Biochemist: The target is a bacterial YbjN domain-containing protein: MSRGEPAPVRTSAAEIARFFRRYGWSFERLEGDTFRTGFRGKNAAFVALVRVTRHWVVFTVNPLLKAPDAGFGAATLRALAVANQHANLAKLGIDDDGDAFINVELPAEGFAFSHFVAALGALAHFADTLVVPLLQAQIVDDRRL

The starting design is an 82-residue minibinder: MTPEERRRAFEELRALARELRAAHPDIEFGAIHGDDGEPVVAVIVELPDGEAFYVQLTLDQLAELRGMTREEVVEAARARLR

Predicted complex (target, then binder):
Amino acid sequence: MSRGEPAPVRTSAAEIARFFRRYGWSFERLEGDTFRTGFRGKNAAFVALVRVTRHWVVFTVNPLLKAPDAGFGAATLRALAVANQHANLAKLGIDDDGDAFINVELPAEGFAFSHFVAALGALAHFADTLVVPLLQAQIVDDRRL
Amino acid sequence: MTPEERRRAFEELRALARELRAAHPDIEFGAIHGDDGEPVVAVIVELPDGEAFYVQLTLDQLAELRGMTREEVVEAARARLR
């Protein structure tokens, strides 16, 4: 009888809280398996959310950029698409409200501390390195109005 | 804030941003929506080593920059990073 591989354990909000403490980052536990944290990069300060769902652990800065009432212009949309080429692990996009976000989504099954470190690290690094070029594109679009 | 009130606030911010850009042509001042949707100005400062930093200023905070030297503007903006 071959030894079966154990099913991967889904992480939980309790495990994410332990990971935050182990990593040494301050956090606030919110409702619904959600955590608020923040980080200061070289270029800006950010608020981030970490949410545990059945299938995913989601690390998000939203908004990364707040949309104008008429939506983002062409220079900003192009810059978001180009920025995805440079972001490792993280992705940028437009949410249902039209705002720009950056997030990392990783499987909840088999989620380990090394994944927590990689996800927060990528989110913090790329939010910080990409925010200025994206704002510059938004300013270009605003001036064309 | 109503859409009309927001539009007028952006017009004020853009006018002041243009004034400050004229006084400090190497500093970027651009009207954007803040994290809560409020009108703010992004102040983007390029540093001598090719890096940059960015802060958001409200209308009142932006108005405090009138009459400052470039160095004073940069210091005031940097202080807002905390």

What is the site like?

Structural biologist: A target helix presents hydrophobic Leu135 and Ile139 among Gln136, Gln138, Asp142 and Arg143. Loops contribute Lys42 to Ala44 and Pro63 to Asp69. All structures here are computed, so every effect on binding is a prediction, not a measurement.

Biochemist: What does R21T do in the binder's first helix?

Structural biologist: Arg21 lies against target Arg143, a like charge. The substitution is predicted to be neutral and is not kept. Thr21 has no steady partner, so lost packing may offset relieved repulsion.

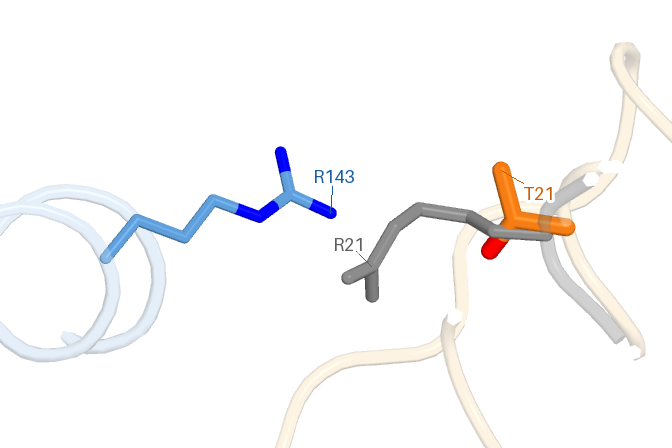
R21T beside target Arg143, with the old side chain gray, the new one orange and target residues blue. Here and below, any dashes link polar atoms that lie close in one sampled model; only those that persist from model to model count as bonds in the text.

Biochemist: And G30Q, in the first strand?

Structural biologist: Gly30 grazes target Ile139. This design ranks lower and cannot be placed reliably; perhaps a side chain has little room there.

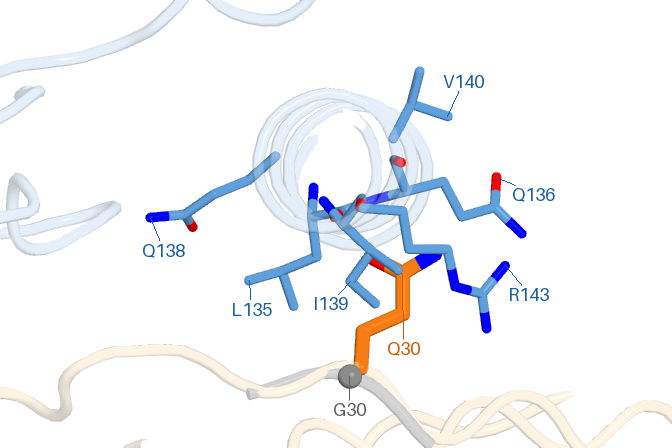
G30Q overlaid on the earlier pose, near target Leu135 and Ile139.

Biochemist: What about H33R+Y54P?

Structural biologist: His33 rests on target Lys66 and Pro68. Tyr54, in the third strand, touches target Ala44, Val131 and Leu135 and shares a backbone hydrogen bond with Asn43. Predicted affinity increases greatly, making this the working design.

Arg33 keeps that packing and, despite the nearby positive Lys66, hydrogen-bonds to the target's Ala67 backbone and forms a salt bridge with Asp69. Pro54 loses the backbone bond but sits against target Asn43, Val132 and Leu135. Arginine's reach, proline's compact ring or both could be responsible.

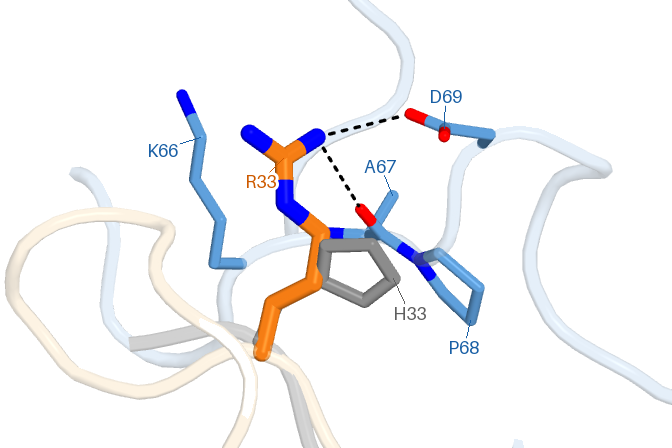
H33R beside target Lys66, Ala67, Pro68 and Asp69.

Biochemist: How does E28I+A31H fare?

Structural biologist: In the first strand, Glu28 hydrogen-bonds to target Gln136 and touches Ile139, while Ala31's backbone bonds to target Asp142. The design ranks far lower, with no dependable pose. Isoleucine cannot supply glutamate's hydrogen bond, and histidine may crowd the target helix.

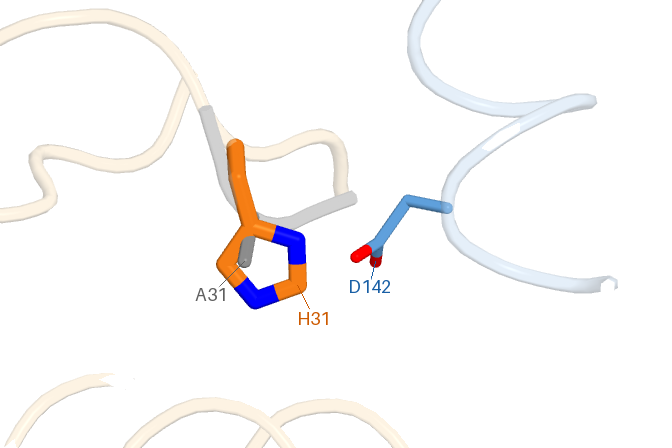
A31H overlaid on the earlier pose, near target Asp142.

Biochemist: What happens with D35W?

Structural biologist: Asp35, in a binder loop, has no stable target contact. Predicted affinity is about unchanged, so the working design stays. Trp35 reaches target Ala44 and Pro63 and bonds to the Leu64 backbone, but added contacts need not bring a gain.

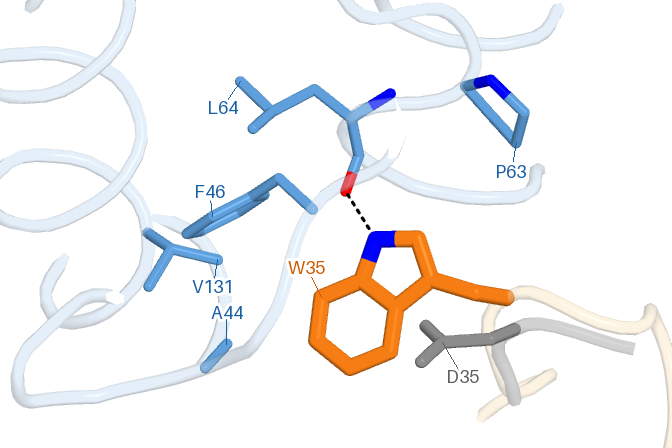
D35W near target Ala44, Pro63 and Leu64.

Biochemist: And R21M+E28Y?

Structural biologist: Arg21 meets target Arg143, and Glu28 meets target Gln136 and Ile139. This design is predicted to bind much worse, and its placement is uncertain. Tyrosine may fit poorly where glutamate bonded, though methionine could contribute.

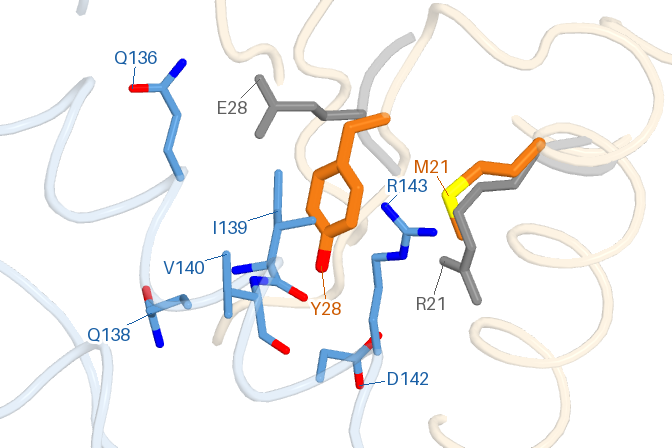
R21M+E28Y overlaid on the earlier pose, near target Gln136, Ile139 and Arg143.

Biochemist: What about R21K+E28R?

Structural biologist: The same contacts are at stake. The pair is predicted to be strongly deleterious, leaving the pose unresolved. Lysine preserves its position's charge, so I suspect the charge reversal at binder position 28, near target Arg143.

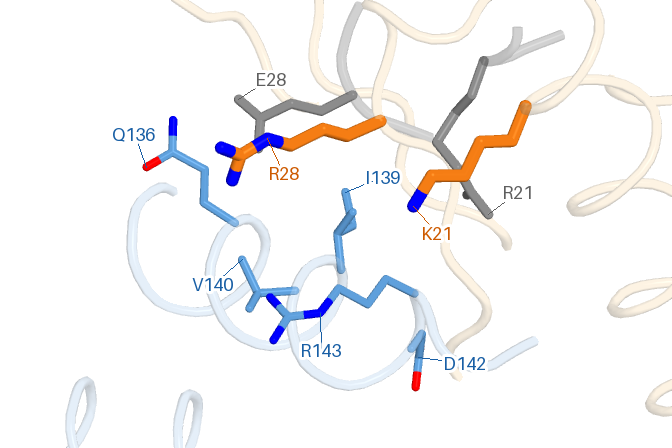
R21K+E28R near target Gln136, Ile139 and Arg143.

Biochemist: How about I32M alone?

Structural biologist: Ile32, in the first strand, leans on target Gln138. Predicted affinity decreases sharply, and no convincing arrangement emerges. Hydrophobicity seems insufficient: branched isoleucine may support the strand and its packing better than flexible methionine.

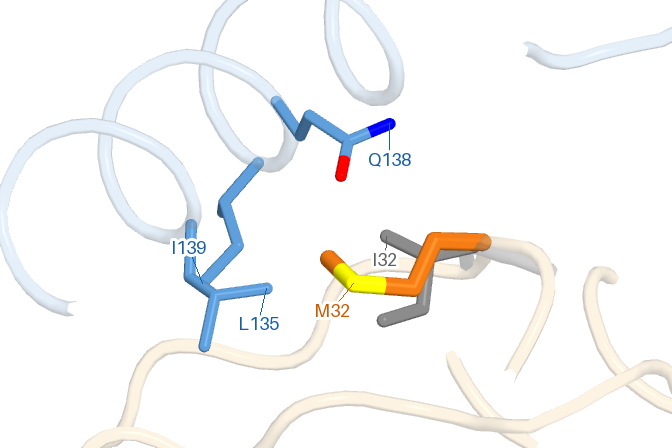
I32M near target Leu135, Gln138 and Ile139.

Biochemist: And R14K+R21Y?

Structural biologist: From the first helix, Arg14 forms a salt bridge with target Asp142, and Arg21 touches target Arg143. The design ranks much lower, without a reliable pose. Shorter lysine might bridge poorly, or tyrosine might not fit.

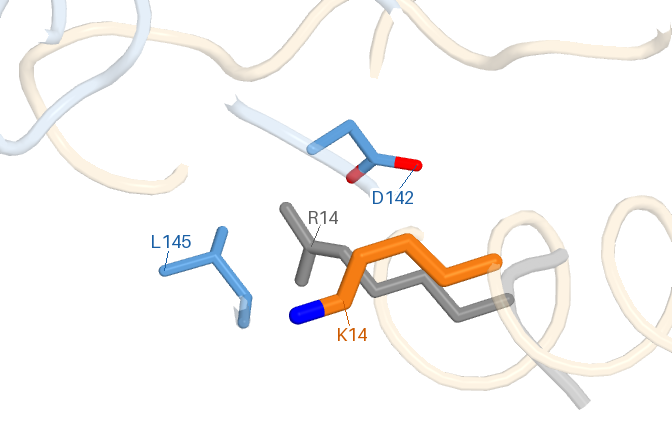
R14K overlaid on the earlier pose, near target Asp142 and Leu145.

Biochemist: What does I44V+L47E do in the second strand?

Structural biologist: Ile44 contacts target Gln136 and Ile139; Leu47 has no steady partner. The design is predicted to bind better, and both substitutions carry forward. Smaller Val44 keeps the same partners and Glu47 gains none, so the contacts do not explain the benefit.

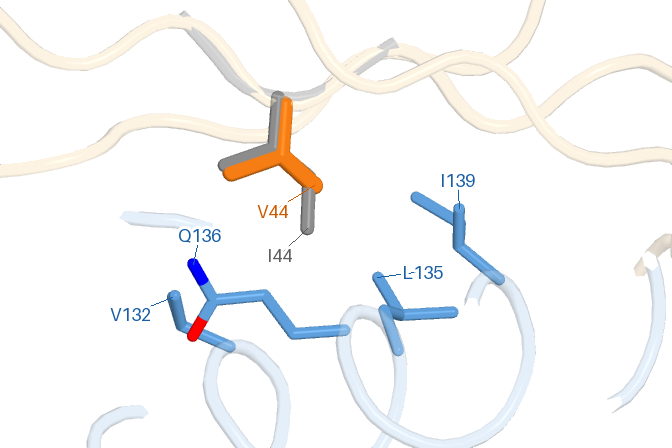
I44V near target Gln136 and Ile139.

Biochemist: What about R6H+I32N?

Structural biologist: Arg6, in the first helix, pairs with target Asp69, and Ile32 rests on target Gln138. Predicted affinity decreases steeply, with no trustworthy placement. Histidine probably forfeits the salt bridge, and polar asparagine may replace isoleucine poorly.

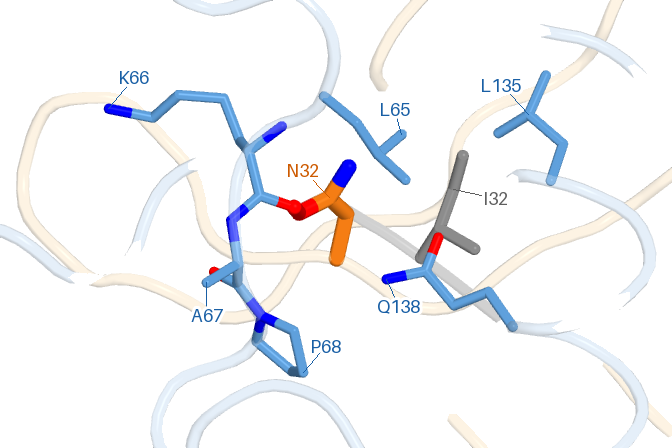
I32N near target Pro68, Leu135 and Gln138.

Biochemist: And F29Y+D35W+P54Y?

Structural biologist: Phe29 brushes target Ile139 and Arg143, Asp35 grazes target Pro63, and Pro54 sits against target Asn43, Val132 and Leu135. The modelled interface deteriorates greatly. Tyr29 stays peripheral, Trp35 touches target Ala44, Tyr54 loses target Val132, and binder Ala42 loses target Ile139. The larger rings may shift the binder, but none can be blamed individually.

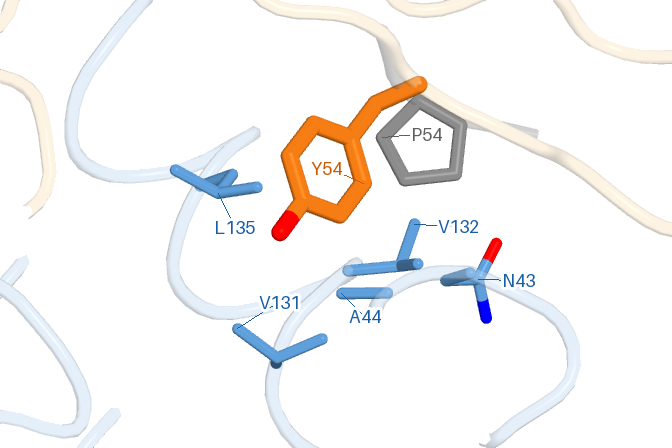
P54Y near target Asn43, Val132 and Leu135.

Biochemist: How does L16E+D35W+D60E fare?

Structural biologist: Leu16 and Asp60, in the binder's helices, lack steady target contacts, while Asp35 skims target Pro63. This ranks higher and becomes the working design. Trp35 lies on target Pro63 and hydrogen-bonds to the backbones of Pro63 and Leu64; neither glutamate engages the target. A ring bearing a hydrogen-bond donor plausibly suits this loop, but D35W alone was predicted neutral earlier, so the other substitutions may matter.

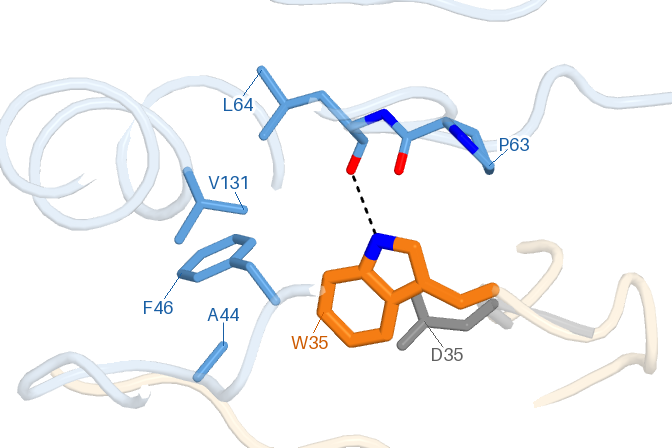
D35W beside target Phe46, Pro63 and Leu64.

Biochemist: What happens with P54Y+R82Q?

Structural biologist: Pro54 touches target Asn43, Val132 and Leu135, and terminal Arg82 just reaches target Arg40. The design is predicted to bind worse. Tyr54 keeps those partners and adds target Val131, and Gln82 remains marginal, but binder Trp35 loses its bond to target Pro63. Tyrosine's bulk may disturb that loop contact.

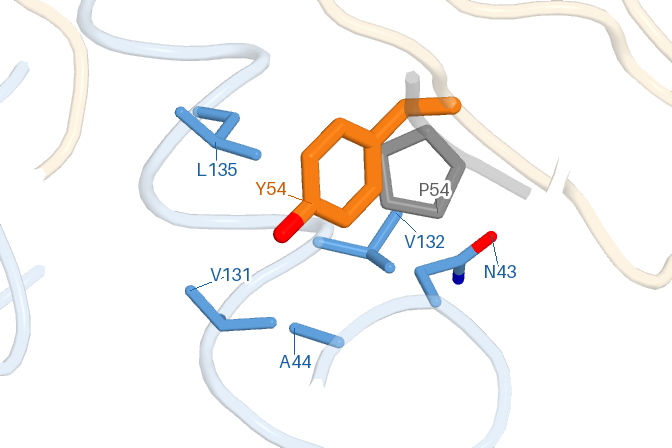
P54Y beside target Asn43, Val131, Val132 and Leu135.

Biochemist: And R21K+R33Y?

Structural biologist: Arg21 adjoins target Arg143, while Arg33 engages the target loop from Lys66 to Asp69. The pair is predicted to be highly deleterious, and the pose is uncertain. Tyrosine cannot form the salt bridge to Asp69, a likely cost, although lysine's effect is not isolated.

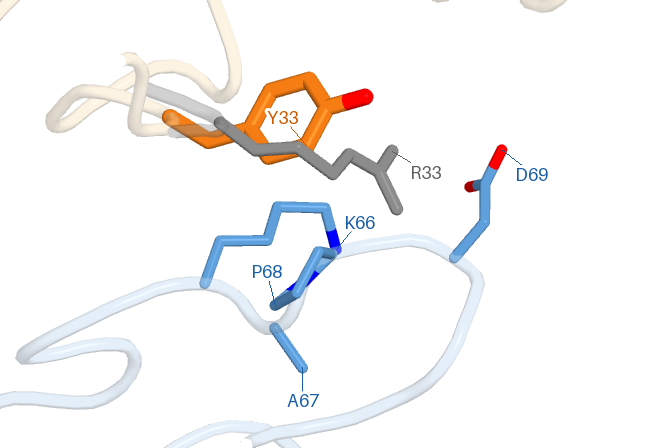
R33Y beside target Lys66, Ala67, Pro68 and Asp69.

Biochemist: What about R21Q+G30I+I32R?

Structural biologist: Arg21 touches target Arg143, Gly30 skirts target Ile139 and Asp142, and Ile32 meets target Gln138. The design ranks far lower, with no credible docking arrangement. Bulk at binder position 30 or lost branching at 32 would fit the earlier single substitutions.

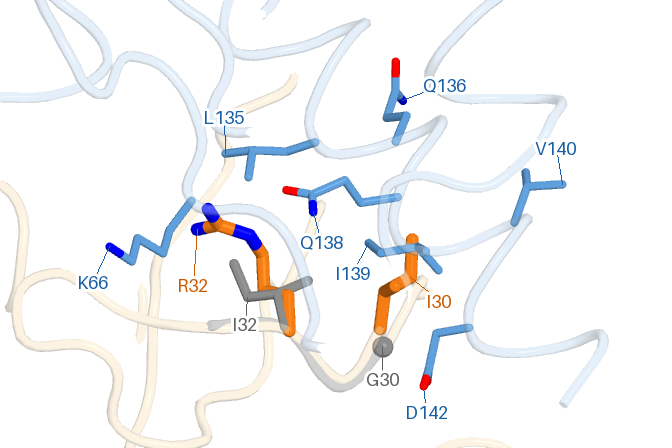
G30I+I32R overlaid on the earlier pose, near target Gln138, Ile139 and Asp142.

Biochemist: How about F29I+R82W?

Structural biologist: Phe29 lightly contacts target Ile139 and Arg143, as Arg82 does target Arg40. The modelled interface deteriorates severely. Ile29 stays marginal, Trp82 has no steady partner, and binder Trp35 trades its bond to target Pro63 for contact with Ala44. These small shifts hardly explain so large an effect.

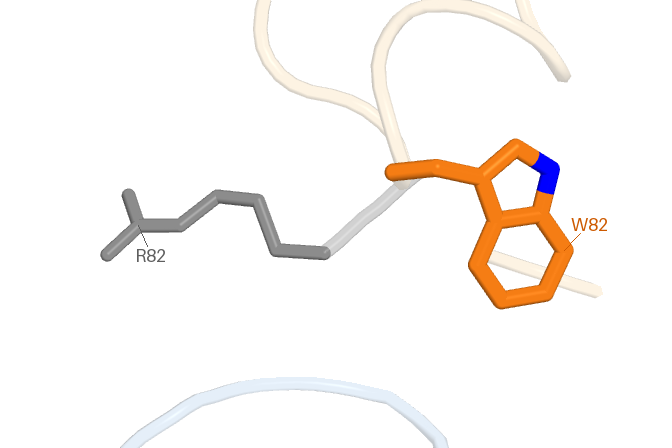
R82W with the old binder overlaid on the new pose and no target residue close enough to draw.

Biochemist: And E46T?

Structural biologist: Glu46, in the second strand, has no persistent target contact. The substitution is predicted to be beneficial and is kept. Thr46 only brushes target Gln136, so threonine's preference for strands or the removal of a charge may matter more.

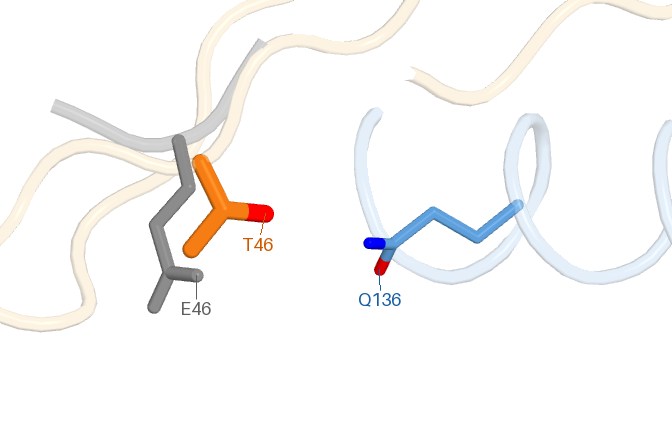
E46T near target Gln136.

Biochemist: Which design is best overall?

Structural biologist: The one carrying L16E+H33R+D35W+I44V+E46T+L47E+Y54P+D60E. It has a confidently modelled interface and is predicted to bind far better than the start: MTPEERRRAFEELRAEARELRAAHPDIEFGAIRGWDGEPVVAVVVTEPDGEAFPVQLTLEQLAELRGMTREEVVEAARARLR

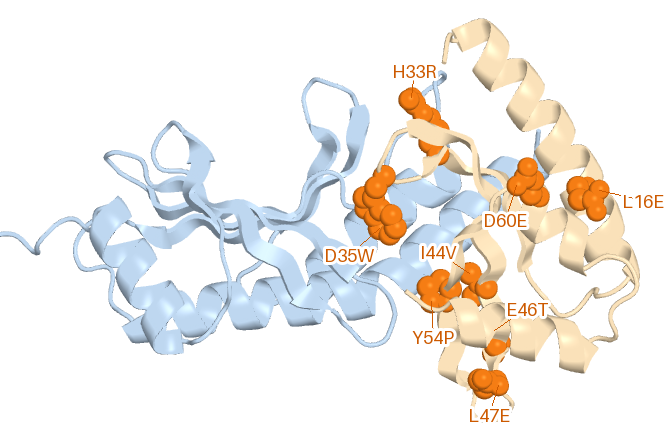
The final complex, with the target pale blue, the binder pale orange and side chains that differ from the start as orange spheres.

Biochemist: So what does this target want from a binder?

Structural biologist: Along the target helix, the predictions favor compact nonpolar binder residues: Ala42 and Val44 against Ile139, Pro54 against Val132 and Leu135, and branched Ile32 against Gln138. Around these, they favor binder Glu28 hydrogen-bonding to target Gln136, with threonine nearby at 46, and arginines reaching target acids, from position 14 to Asp142 and from 6 and 33 to Asp69. Binder Trp35 suits the target's Pro63 loop in some combinations.

They disfavor enlarging binder Gly30 or replacing Ile32, even with methionine. Designs that replace binder Glu28, Phe29 or the salt-bridging arginines, or restore Tyr54, also rank lower, though those lessons rest on combined substitutions.